Mutations at the interface of a nanobody and WDR55

The starting design is a 124-residue nanobody modelled with all three CDRs against WD repeat-containing protein 55 (WDR55) of Arabidopsis thaliana. Every structure and every verdict on binding here comes from prediction rather than measurement.

Target sequence: MEIDLGANAFGIDFHPSTNLVAAGLIDGHLHLYRYDSDSSLVRERKVRAHKESCRAVRFIDDGQRIVTASADCSILATDVETGAQVAHLENAHEDAVNTLINVTETTIASGDDKGCVKIWDTRQRSCSHEFNAHEDYISGMTFASDSMKLVVTSGDGTLSVCNLRTSKVQSQSEFSEDELLSVVIMKNGRKVICGTQNGTLLLYSWGFFKDCSDRFVDLAPNSVDALLKLDEDRLITGCDNGIISLVGILPNRIIQPIGSHDYPIEDLALSHDKKFLGSTAHDSMLKLWNLEEILEGSNVNSGNASGAAEDSDSDNDGMDLDNDPSKSSKGSKRKTKSKANTLNATNNFFADL

Starting nanobody: DVQLVESGGGLVQPGGSLRLSCAASGFTFSRYYVGWFRQAPGKEREFIGAISRTGGYTYYADSVKGRFTISRDNSKNTLYLQMNSLRPEDTAVYYCAAQKRYFSPSYTYEYDYWGQGTLVTVSS

Modelled complex:
């Protein structure tokens, strides 16, 4: 299902418990859409949140509020039910704010165009930490809650690890020869996966961040702008060519296509129940993909499938899947436990923005 | 030390053609989205067109669609605008601009760097 937003969206986030999706638009507006399983997608609210582009959006407080960040250097909190402004941090950063991530129930992280990362207490509306490890825009952040460490990627070609307990940058990688655009943690915390501008994924072993331990080359011809963790073994990629793919990590392979836009992908998110994938691109479109139907029509190791075009297994179209021996297999179910591992509480696997 | 320098402007008759160039230096050109804007006397700056980092995607304002063609050569750090079927209302100062990662073709505040402009006059 899809809707024309009227402008490009930089970020999307799903409500943690209801069928709402928020989009932050290039014209500074915040949109809320209600969706259902029957392909209904209806705008519930439109708010002029910022005077410049709304670059990031996150639900907080069990979905009672939305935090937005903007190129105007501000961070705004909006009440979901009324659309009213609750809080406004007019000079949250000295530069355009690109990305937001939920850290804990009461804290969020923000990153700006010049490499500054700030940690905010949402109740006190105050900055508790500031990290300045990077010399270029912050592109992605992800949080390891068991160790209280924030993994940050930047256009400076490095990844950093910020320890929230010590308030120090604990590690920083060597220059990777390319901009890092997106990041996720996988394999039960053992691997950190970064998308790059040249279409490669860089795989870092946790705790050994100086250089990557593996590369997934030839994933895409162009940049991997968005990464989204599905479970501990699989992620979803959104690329500069408009293609959305399901990708396996160790073994590294493209499993199947999920969907596409005619223009580069900007952001990806999962619904609270993991039934829908939301995507935005440079075509002013918000698309919701029914993952349950798309993934139900595929088999583990079928690798041949391009079933993203339909909710069936009928079409292996032009996607570059390994046209391998796993085709035609059917009905194998994903383990419930691996789905539990992908139920990270906050959609905080926005690798992009 | 960043520079964007436009060239190729001038006087042309209606129905004629011009090709503008924008030479970039002081930054990694191939990592940027680049575009053209114009500003006629007494008007606000108007988006003309933009092109993705690799040139795989182009975007045009409706007013120039089908008449103007944007291209880039990353090996020469140069952006081009081919303008055909020129009209008197195309008379303006033409600016090139670059933005790093957030593609926003029509919103000037999203662009990090701007050129000085080159004048195009379409008059008989």
């Amino acid at each position: 299902m899809e809707i024309d937003l009227g402008a490009n969206a930089f970020g999307i986030d799903f409500h943690p418990s209801t069928n709402l999706v928020a989009a932050g638009l290039i014209d500074g507006h915040l949109h809320l859409y209600r969706y259902d399983s029957d392909s209904s997608l209806v705008r519930e609210r439109k708010v002029r949140a910022h005077k410049e582009s709304c670059r990031a959006v996150r639900f907080i407080d069990d979905g009672q509020r939305i935090v937005t960040a903007s190129a105007d250097c501000s961070i705004l909190a909006t009440d979901v039910e009324t659309g009213a402004q609750v809080a406004h941090l007019e000079n949250a950063h000295e530069d355009a704010v690109n990305t937001l991530i939920n850290v804990t129930e009461t804290t969020i992280a923000s990153g700006d165009d010049k490499g500054c990362v700030k940690i905010w207490d949402t109740r006190q509306r105050s900055c508790s930490h500031e990290f300045n490890a990077h010399e270029d825009y912050i592109s992605g952040m992800t949080f390891a809650s068991d160790s209280m460490k924030l993994v940050v990627t930047s256009g400076d070609g490095t990844l950093s690890v910020c320890n929230l307990r010590t308030s120090k940058v604990q590690s920083q990688s060597e220059f990777s020869e390319d901009e890092l655009l997106s990041v996720v943690i996988m394999k039960n915390g053992r691997k950190v996966i970064c998308g790059t501008q040249n279409g490669t994924l860089l795989l870092y072993s946790w705790g050994f961040f100086k250089d990557c331990s593996d590369r997934f080359v030839d994933l895409a011809p162009n940049s991997v702008d968005a990464l989204l963790k599905l479970d501990e073994d699989r992620l979803i990629t959104g690329c500069d060519n408009g293609i959305i793919s399901l990708v396996g990590i160790l073994p590294n392979r493209i499993i199947q296509p999920i969907g596409s836009h005619d223009y580069p992908i900007e952001d990806l998110a999962l619904s609270h129940d993991k039934k829908f994938l939301g995507s935005t691109a440079h075509d002013s479109m918000l698309k919701l993909w029914n993952l349950e139907e798309i993934l139900e029509g595929s088999n583990v190791n079928s690798g041949n499938a391009s079933g993203a075009a339909e909710d069936s297994d009928s079409d292996n179209d032009g996607m570059d899947l390994d046209n391998d021996p796993s085709k035609s297999s059917k009905g194998s179910k994903r383990k419930t436990k691996s789905k539990a591992n992908t139920l990270n509480a906050t959609n905080n696997f926005f690798a992009d923005l | 030390d960043v520079q964007l320098v436009e060239s190729g402007g001038g006087l042309v008759q209606p129905g004629g053609s011009l090709r503008l160039s924008c030479a970039a230096s002081g930054f990694t050109f191939s990592r940027y989205y680049v575009g053209w804007f114009r500003q006629a006397p007494g008007k606000e700056r108007e988006f003309i067109g933009a092109i993705s980092r690799t040139g795989g995607y182009t975007y045009y304002a409706d007013s120039v669609k089908g008449r103007f063609t944007i291209s880039r050569d990353n090996s020469k750090n140069t952006l081009y605008l081919q303008m055909n079927s020129l009209r008197p209302e195309d008379t303006a100062v033409y600016y090139c601009a670059a933005q790093k990662r957030y593609f926003s073709p029509s919103y000037t505040y999203e662009y990090d760097y701007w050129g000085q402009g080159t004048l195009v006059t379409v008059s008989s």

Numbering runs sequentially along each chain, not by an antibody scheme. CDR1 sets Arg31 against target Asp178, Glu179 and Gln197, while CDR2 lays Tyr57 and Tyr59 on target Tyr263. In CDR3, Lys100, Arg101 and Glu110 form salt bridges with target Asp136, Asp113 and Arg55, respectively, and Phe103 rests on target His282.

1. Predicted affinity after mutating tyrosine 102 to histidine and tyrosine 109 to serine is probably reduced. Tyr102 lies against target Phe10, Arg55 and Asn98, and Tyr109 hydrogen-bonds to the target backbone at Ile26 and Ser53. Smaller side chains may give up useful packing, but the mutant cannot be placed reliably. The starting design remains the current lead.

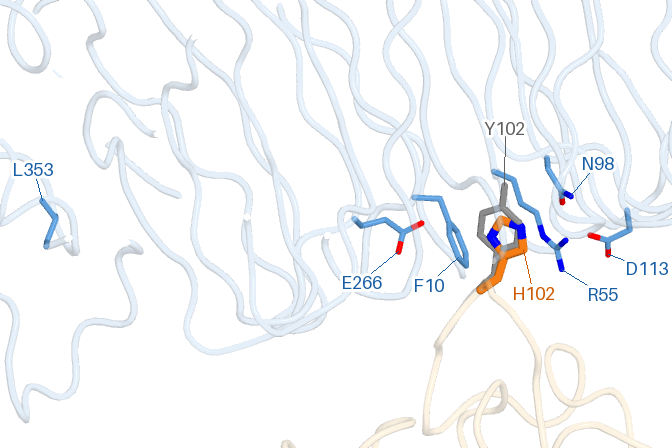
Tyrosine 102 to histidine, with the old side chain gray, the new one orange and target residues including Phe10, Arg55 and Asn98 blue. Each close-up shows one of several predicted models, with close polar atoms joined by dashes; only those that persist from model to model count as bonds in the text.

2. With threonine 54 to lysine and proline 105 to glycine, binding is expected to increase greatly. Thr54 only grazes target Asn222, whereas Lys54 hydrogen-bonds to the backbone of target Pro221. Neither residue at 105 makes a lasting contact, although glycine allows backbone angles that proline forbids. Nearby, binder Arg101 gains a hydrogen bond to the backbone of target Ile138. Both mutations carry forward.

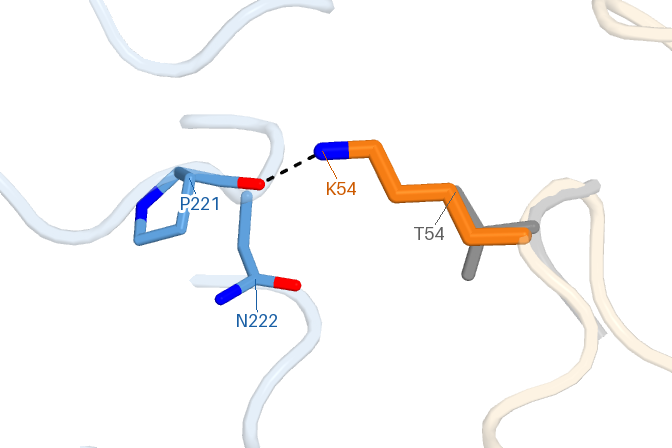
Threonine 54 to lysine beside target Pro221 and Asn222.

3. Changing arginine 53 to tyrosine, tyrosine 57 to isoleucine, tyrosine 102 to leucine, serine 104 to asparagine and tyrosine 107 to asparagine is predicted to make the binder far inferior to the current lead. The set removes rings lying on target Tyr263, Phe10 and Ile26, plus the arginine against target Gln197. Lost aromatic packing is a plausible cause, but no dependable pose emerges and no single mutation can be blamed. None is kept.

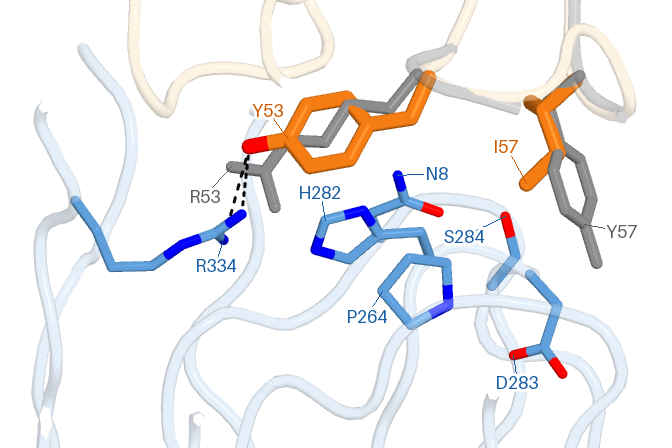
Tyrosine 57 to isoleucine and arginine 53 to tyrosine, with the old binder laid onto the new pose and target Asn8, Pro264 and His282 drawn.

4. Modelled affinity after arginine 31 to tyrosine, arginine 101 to tyrosine, tyrosine 107 to tryptophan and glutamate 110 to glutamine is sharply reduced. In the current lead, Arg31 pairs with target Glu179, Glu110 pairs with target Arg55, and Arg101 lies on target Tyr137. Neutral replacements cannot form salt bridges, and tryptophan adds bulk beside target Ile26. Either could matter, but the new pose is uncertain. The set is dropped.

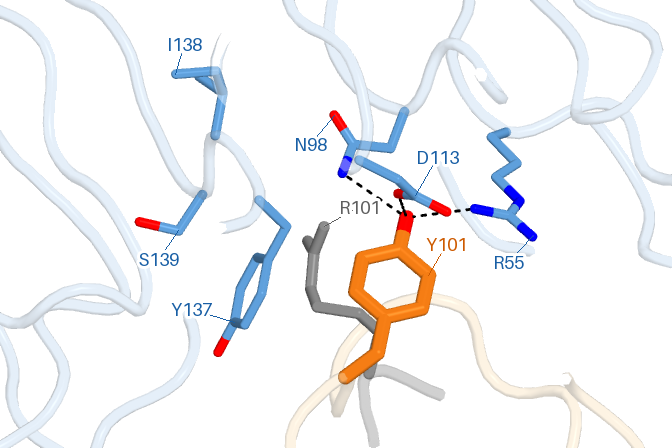
Arginine 101 to tyrosine near target Arg55, Asp113, Tyr137 and Ile138.

5. With tyrosine 33 to arginine and lysine 54 to threonine, binding is expected to fall steeply. The ring resting on target His282 becomes a flexible cation, and the lysine bonded to target Pro221 becomes a shorter residue. The variant finds no convincing placement, and this trial alone cannot separate the two effects. The current lead stays.

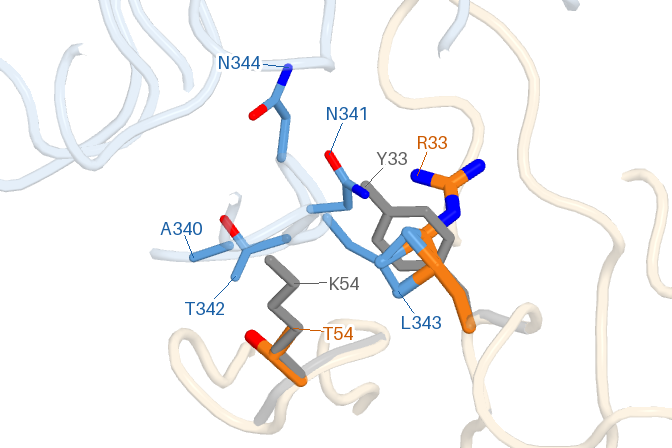
Lysine 54 to threonine and tyrosine 33 to arginine, with the old binder laid onto the new pose and target Ala340 to Asn344 drawn.

6. Lysine 54 to threonine alone leaves predicted binding on par with the current lead, which is retained. The hydrogen bond to target Pro221 disappears at no apparent cost, as does the one from binder Arg101 to target Ile138. This variant differs from the start only by Gly105, so the glycine seems to account for the gain in trial 2, perhaps by relaxing CDR3. Likewise, Arg33 is the likely cause of the loss in trial 5.

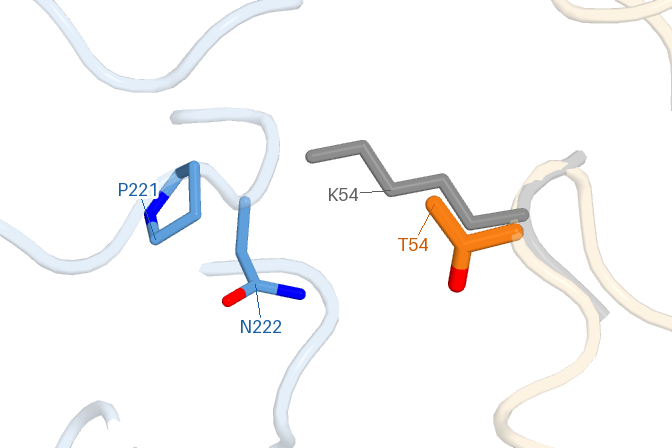
Lysine 54 to threonine beside target Pro221 and Asn222.

7. Predicted affinity after glycine 35 to serine, lysine 54 to threonine, aspartate 62 to valine, valine 64 to glutamate and lysine 100 to arginine is improved. Arg100 keeps the lysine's contacts with target Asp136 and Tyr137 and adds a salt bridge to target Glu179, as suits a broad guanidinium between two carboxylates. Thr54 now bonds to the backbone of target Pro221, while binder positions 35, 62 and 64 make no persistent contact. The pose shifts: binder Tyr33, Arg53 and the Ser30 backbone gain hydrogen bonds to target Asp240, Ser223 and Gln197, respectively, and binder Tyr57 loses its bond to target Asn241 and its packing on target Tyr263. All five mutations carry forward, with no one of them isolated as the cause.

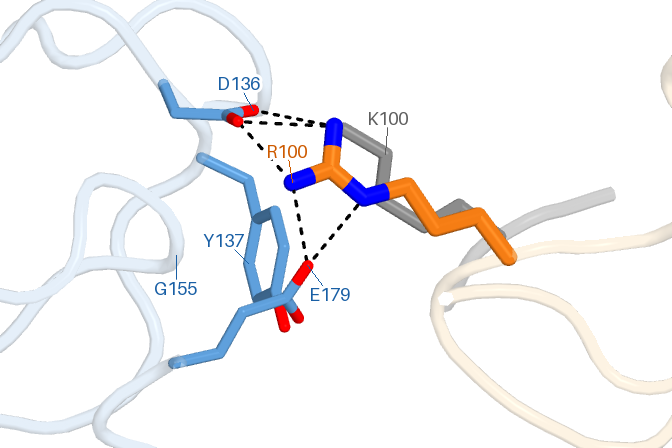
Lysine 100 to arginine among target Asp136, Tyr137, Gly155 and Glu179.

8. With threonine 28 to lysine, binding is expected to stay level. Neither side chain engages the target steadily, so the added charge apparently has no partner. Binder Arg31 picks up a hydrogen bond to the backbone of target Glu177 without evident benefit, and the mutation is not kept.

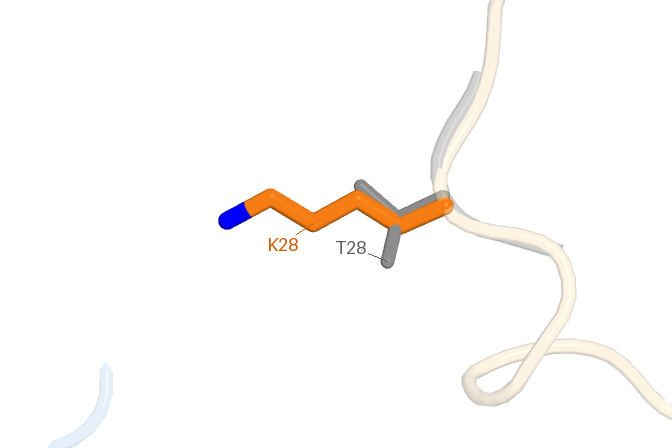
Threonine 28 to lysine, with no target residue close enough to draw.

9. Serine 35 to alanine is predicted to make the binder inferior to the current lead. Neither residue holds a target contact, yet removing the hydroxyl shifts the pose. Binder Tyr33 leaves its bond with target Asp240 and returns to target His282, and binder Ser30 loses its bond to target Gln197. This partly undoes the rearrangement in trial 7, suggesting that Ser35 supports it from within the nanobody. The serine stays.

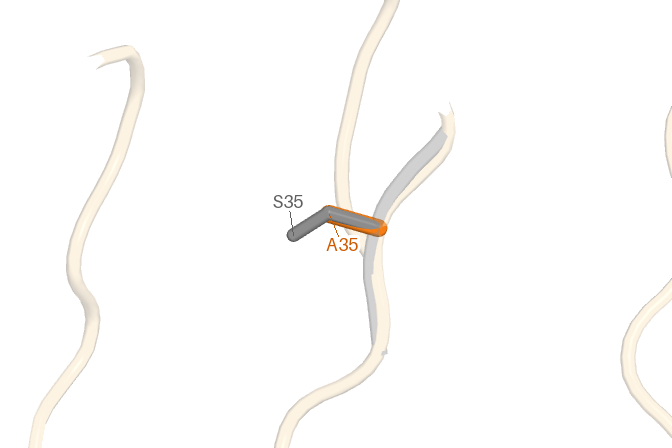
Serine 35 to alanine, with the old binder laid onto the new pose and no target residue near enough to draw.

10. Computed affinity after serine 30 to histidine and arginine 100 to tyrosine is greatly reduced. Tyr100 still lies on target Tyr137 and hydrogen-bonds to target Asp136, but both salt bridges are gone. His30 merely brushes target Gln197, without the former backbone bond. The acidic patch probably prefers a cation, although either mutation could contribute. Both are discarded.

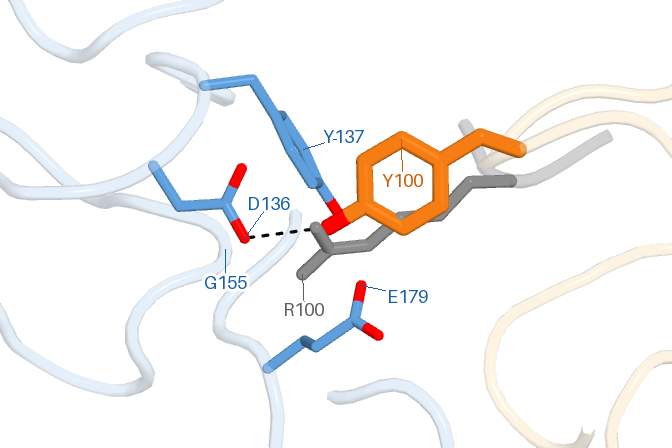
Arginine 100 to tyrosine among target Asp136, Tyr137, Gly155 and Glu179.

11. With serine 35 to glycine and alanine 50 to threonine, binding is expected to drop far below that of the current lead. Neither position has a stable target contact, so the effect is presumably indirect. The pose moves, breaking hydrogen bonds from binder Tyr33 and Tyr59 to target Asp240 and from binder Thr54 to target Pro221. That fits a supporting role for Ser35, though the branched Thr50 might also crowd its neighbors. Neither mutation is kept.

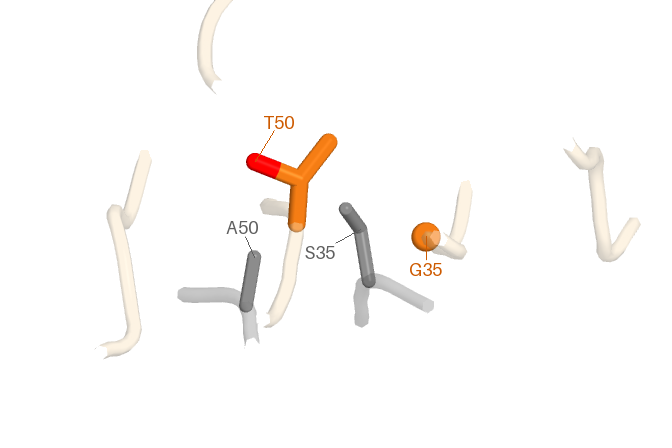
Serine 35 to glycine and alanine 50 to threonine, with no target residue close enough to draw.

12. Serine 52 to threonine with tyrosine 57 to serine is predicted to make the binder superior to the current lead. Thr52, larger by a methyl group, packs against target Asp240, which the serine hardly reaches. Ser57 keeps the contact with target Asn241 and adds a hydrogen bond to target Asn222, while binder Thr54 settles against target Asn198. With the ring already off target Tyr263, a small hydroxyl side chain may better suit these polar loops. The pair carries forward, its separate contributions unresolved.

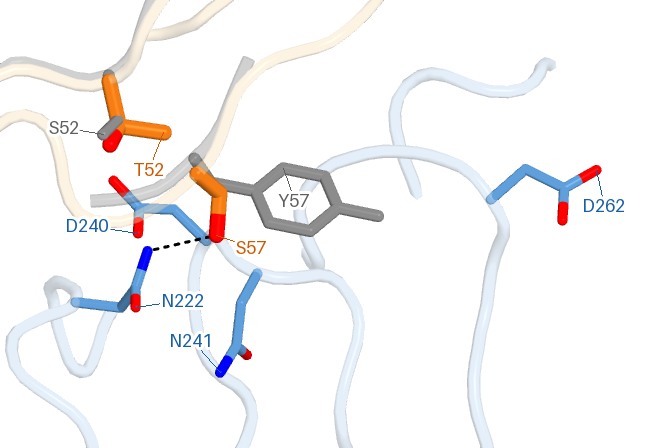
Tyrosine 57 to serine and serine 52 to threonine near target Asn222, Asp240 and Asn241.

13. Predicted affinity after tyrosine 107 to valine is essentially unchanged. Valine gives up the tyrosine's packing and hydrogen bond at target Asn8 but still meets target Ile26, so that hydrophobic contact may be enough here. The current lead keeps its tyrosine.

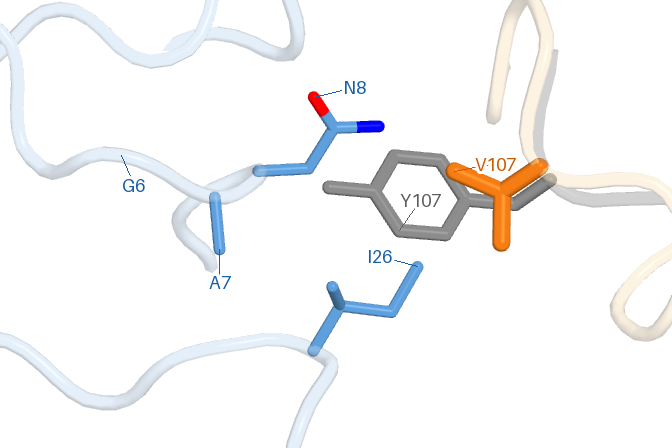
Tyrosine 107 to valine near target Gly6, Ala7, Asn8 and Ile26.

14. With serine 104 to leucine, binding is expected to decrease. Both residues only skim target Asn8 and Ile26, so the local contacts do not explain the result. Farther away, binder Tyr33 loses its packing and binder Arg53 its salt bridge at target Asp240, while binder Arg31 approaches the like-charged target Arg334. The cost may lie in those changes. The serine is retained.

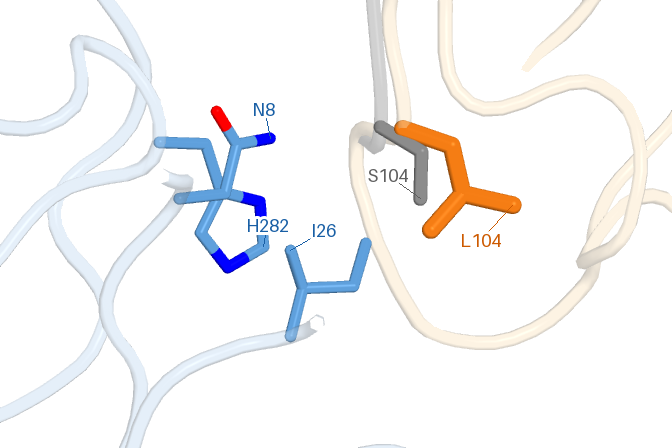
Serine 104 to leucine near target Asn8, Ile26 and His282.

The best design overall comes from trial 12. It has a confidently modelled interface and is predicted to bind far better than the start, from which it differs by Ser35, Thr52, Ser57, Val62, Glu64, Arg100 and Gly105.

Final nanobody: DVQLVESGGGLVQPGGSLRLSCAASGFTFSRYYVSWFRQAPGKEREFIGAITRTGGSTYYAVSEKGRFTISRDNSKNTLYLQMNSLRPEDTAVYYCAAQRRYFSGSYTYEYDYWGQGTLVTVSS

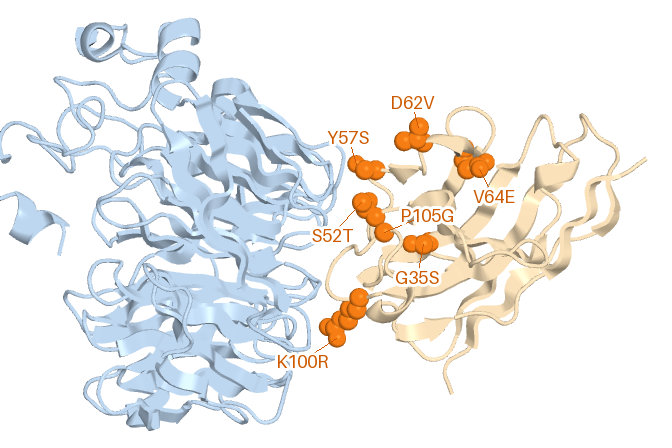
The final complex, with the target pale blue, the binder pale orange and side chains that differ from the start as orange spheres.

The predictions favor a binder that meets this target's acidic residues with arginines: Arg100 at target Asp136 and Glu179, Arg31 at target Glu179, Arg53 at target Asp225 and Asp240, and Arg101 at target Asp113. They favor small hydroxyl-bearing residues at binder positions 52 and 57, facing the target loops around Asn222 and Asp240. Aromatics supply much of the remaining interface, though mostly untested singly: Tyr33 at target Asp240, Tyr59 and Phe103 at target Tyr263 and Pro264, and Tyr102 at target Phe10 and Arg55. Binder Ser35 and Gly105 appear to matter without contacting the target, whereas positions 28, 54 and 107 tolerate the single swaps tried. The predictions argue against arginine at binder position 33, leucine at 104, losing the hydroxyl at 35, and combinations that strip away salt bridges or several packed rings.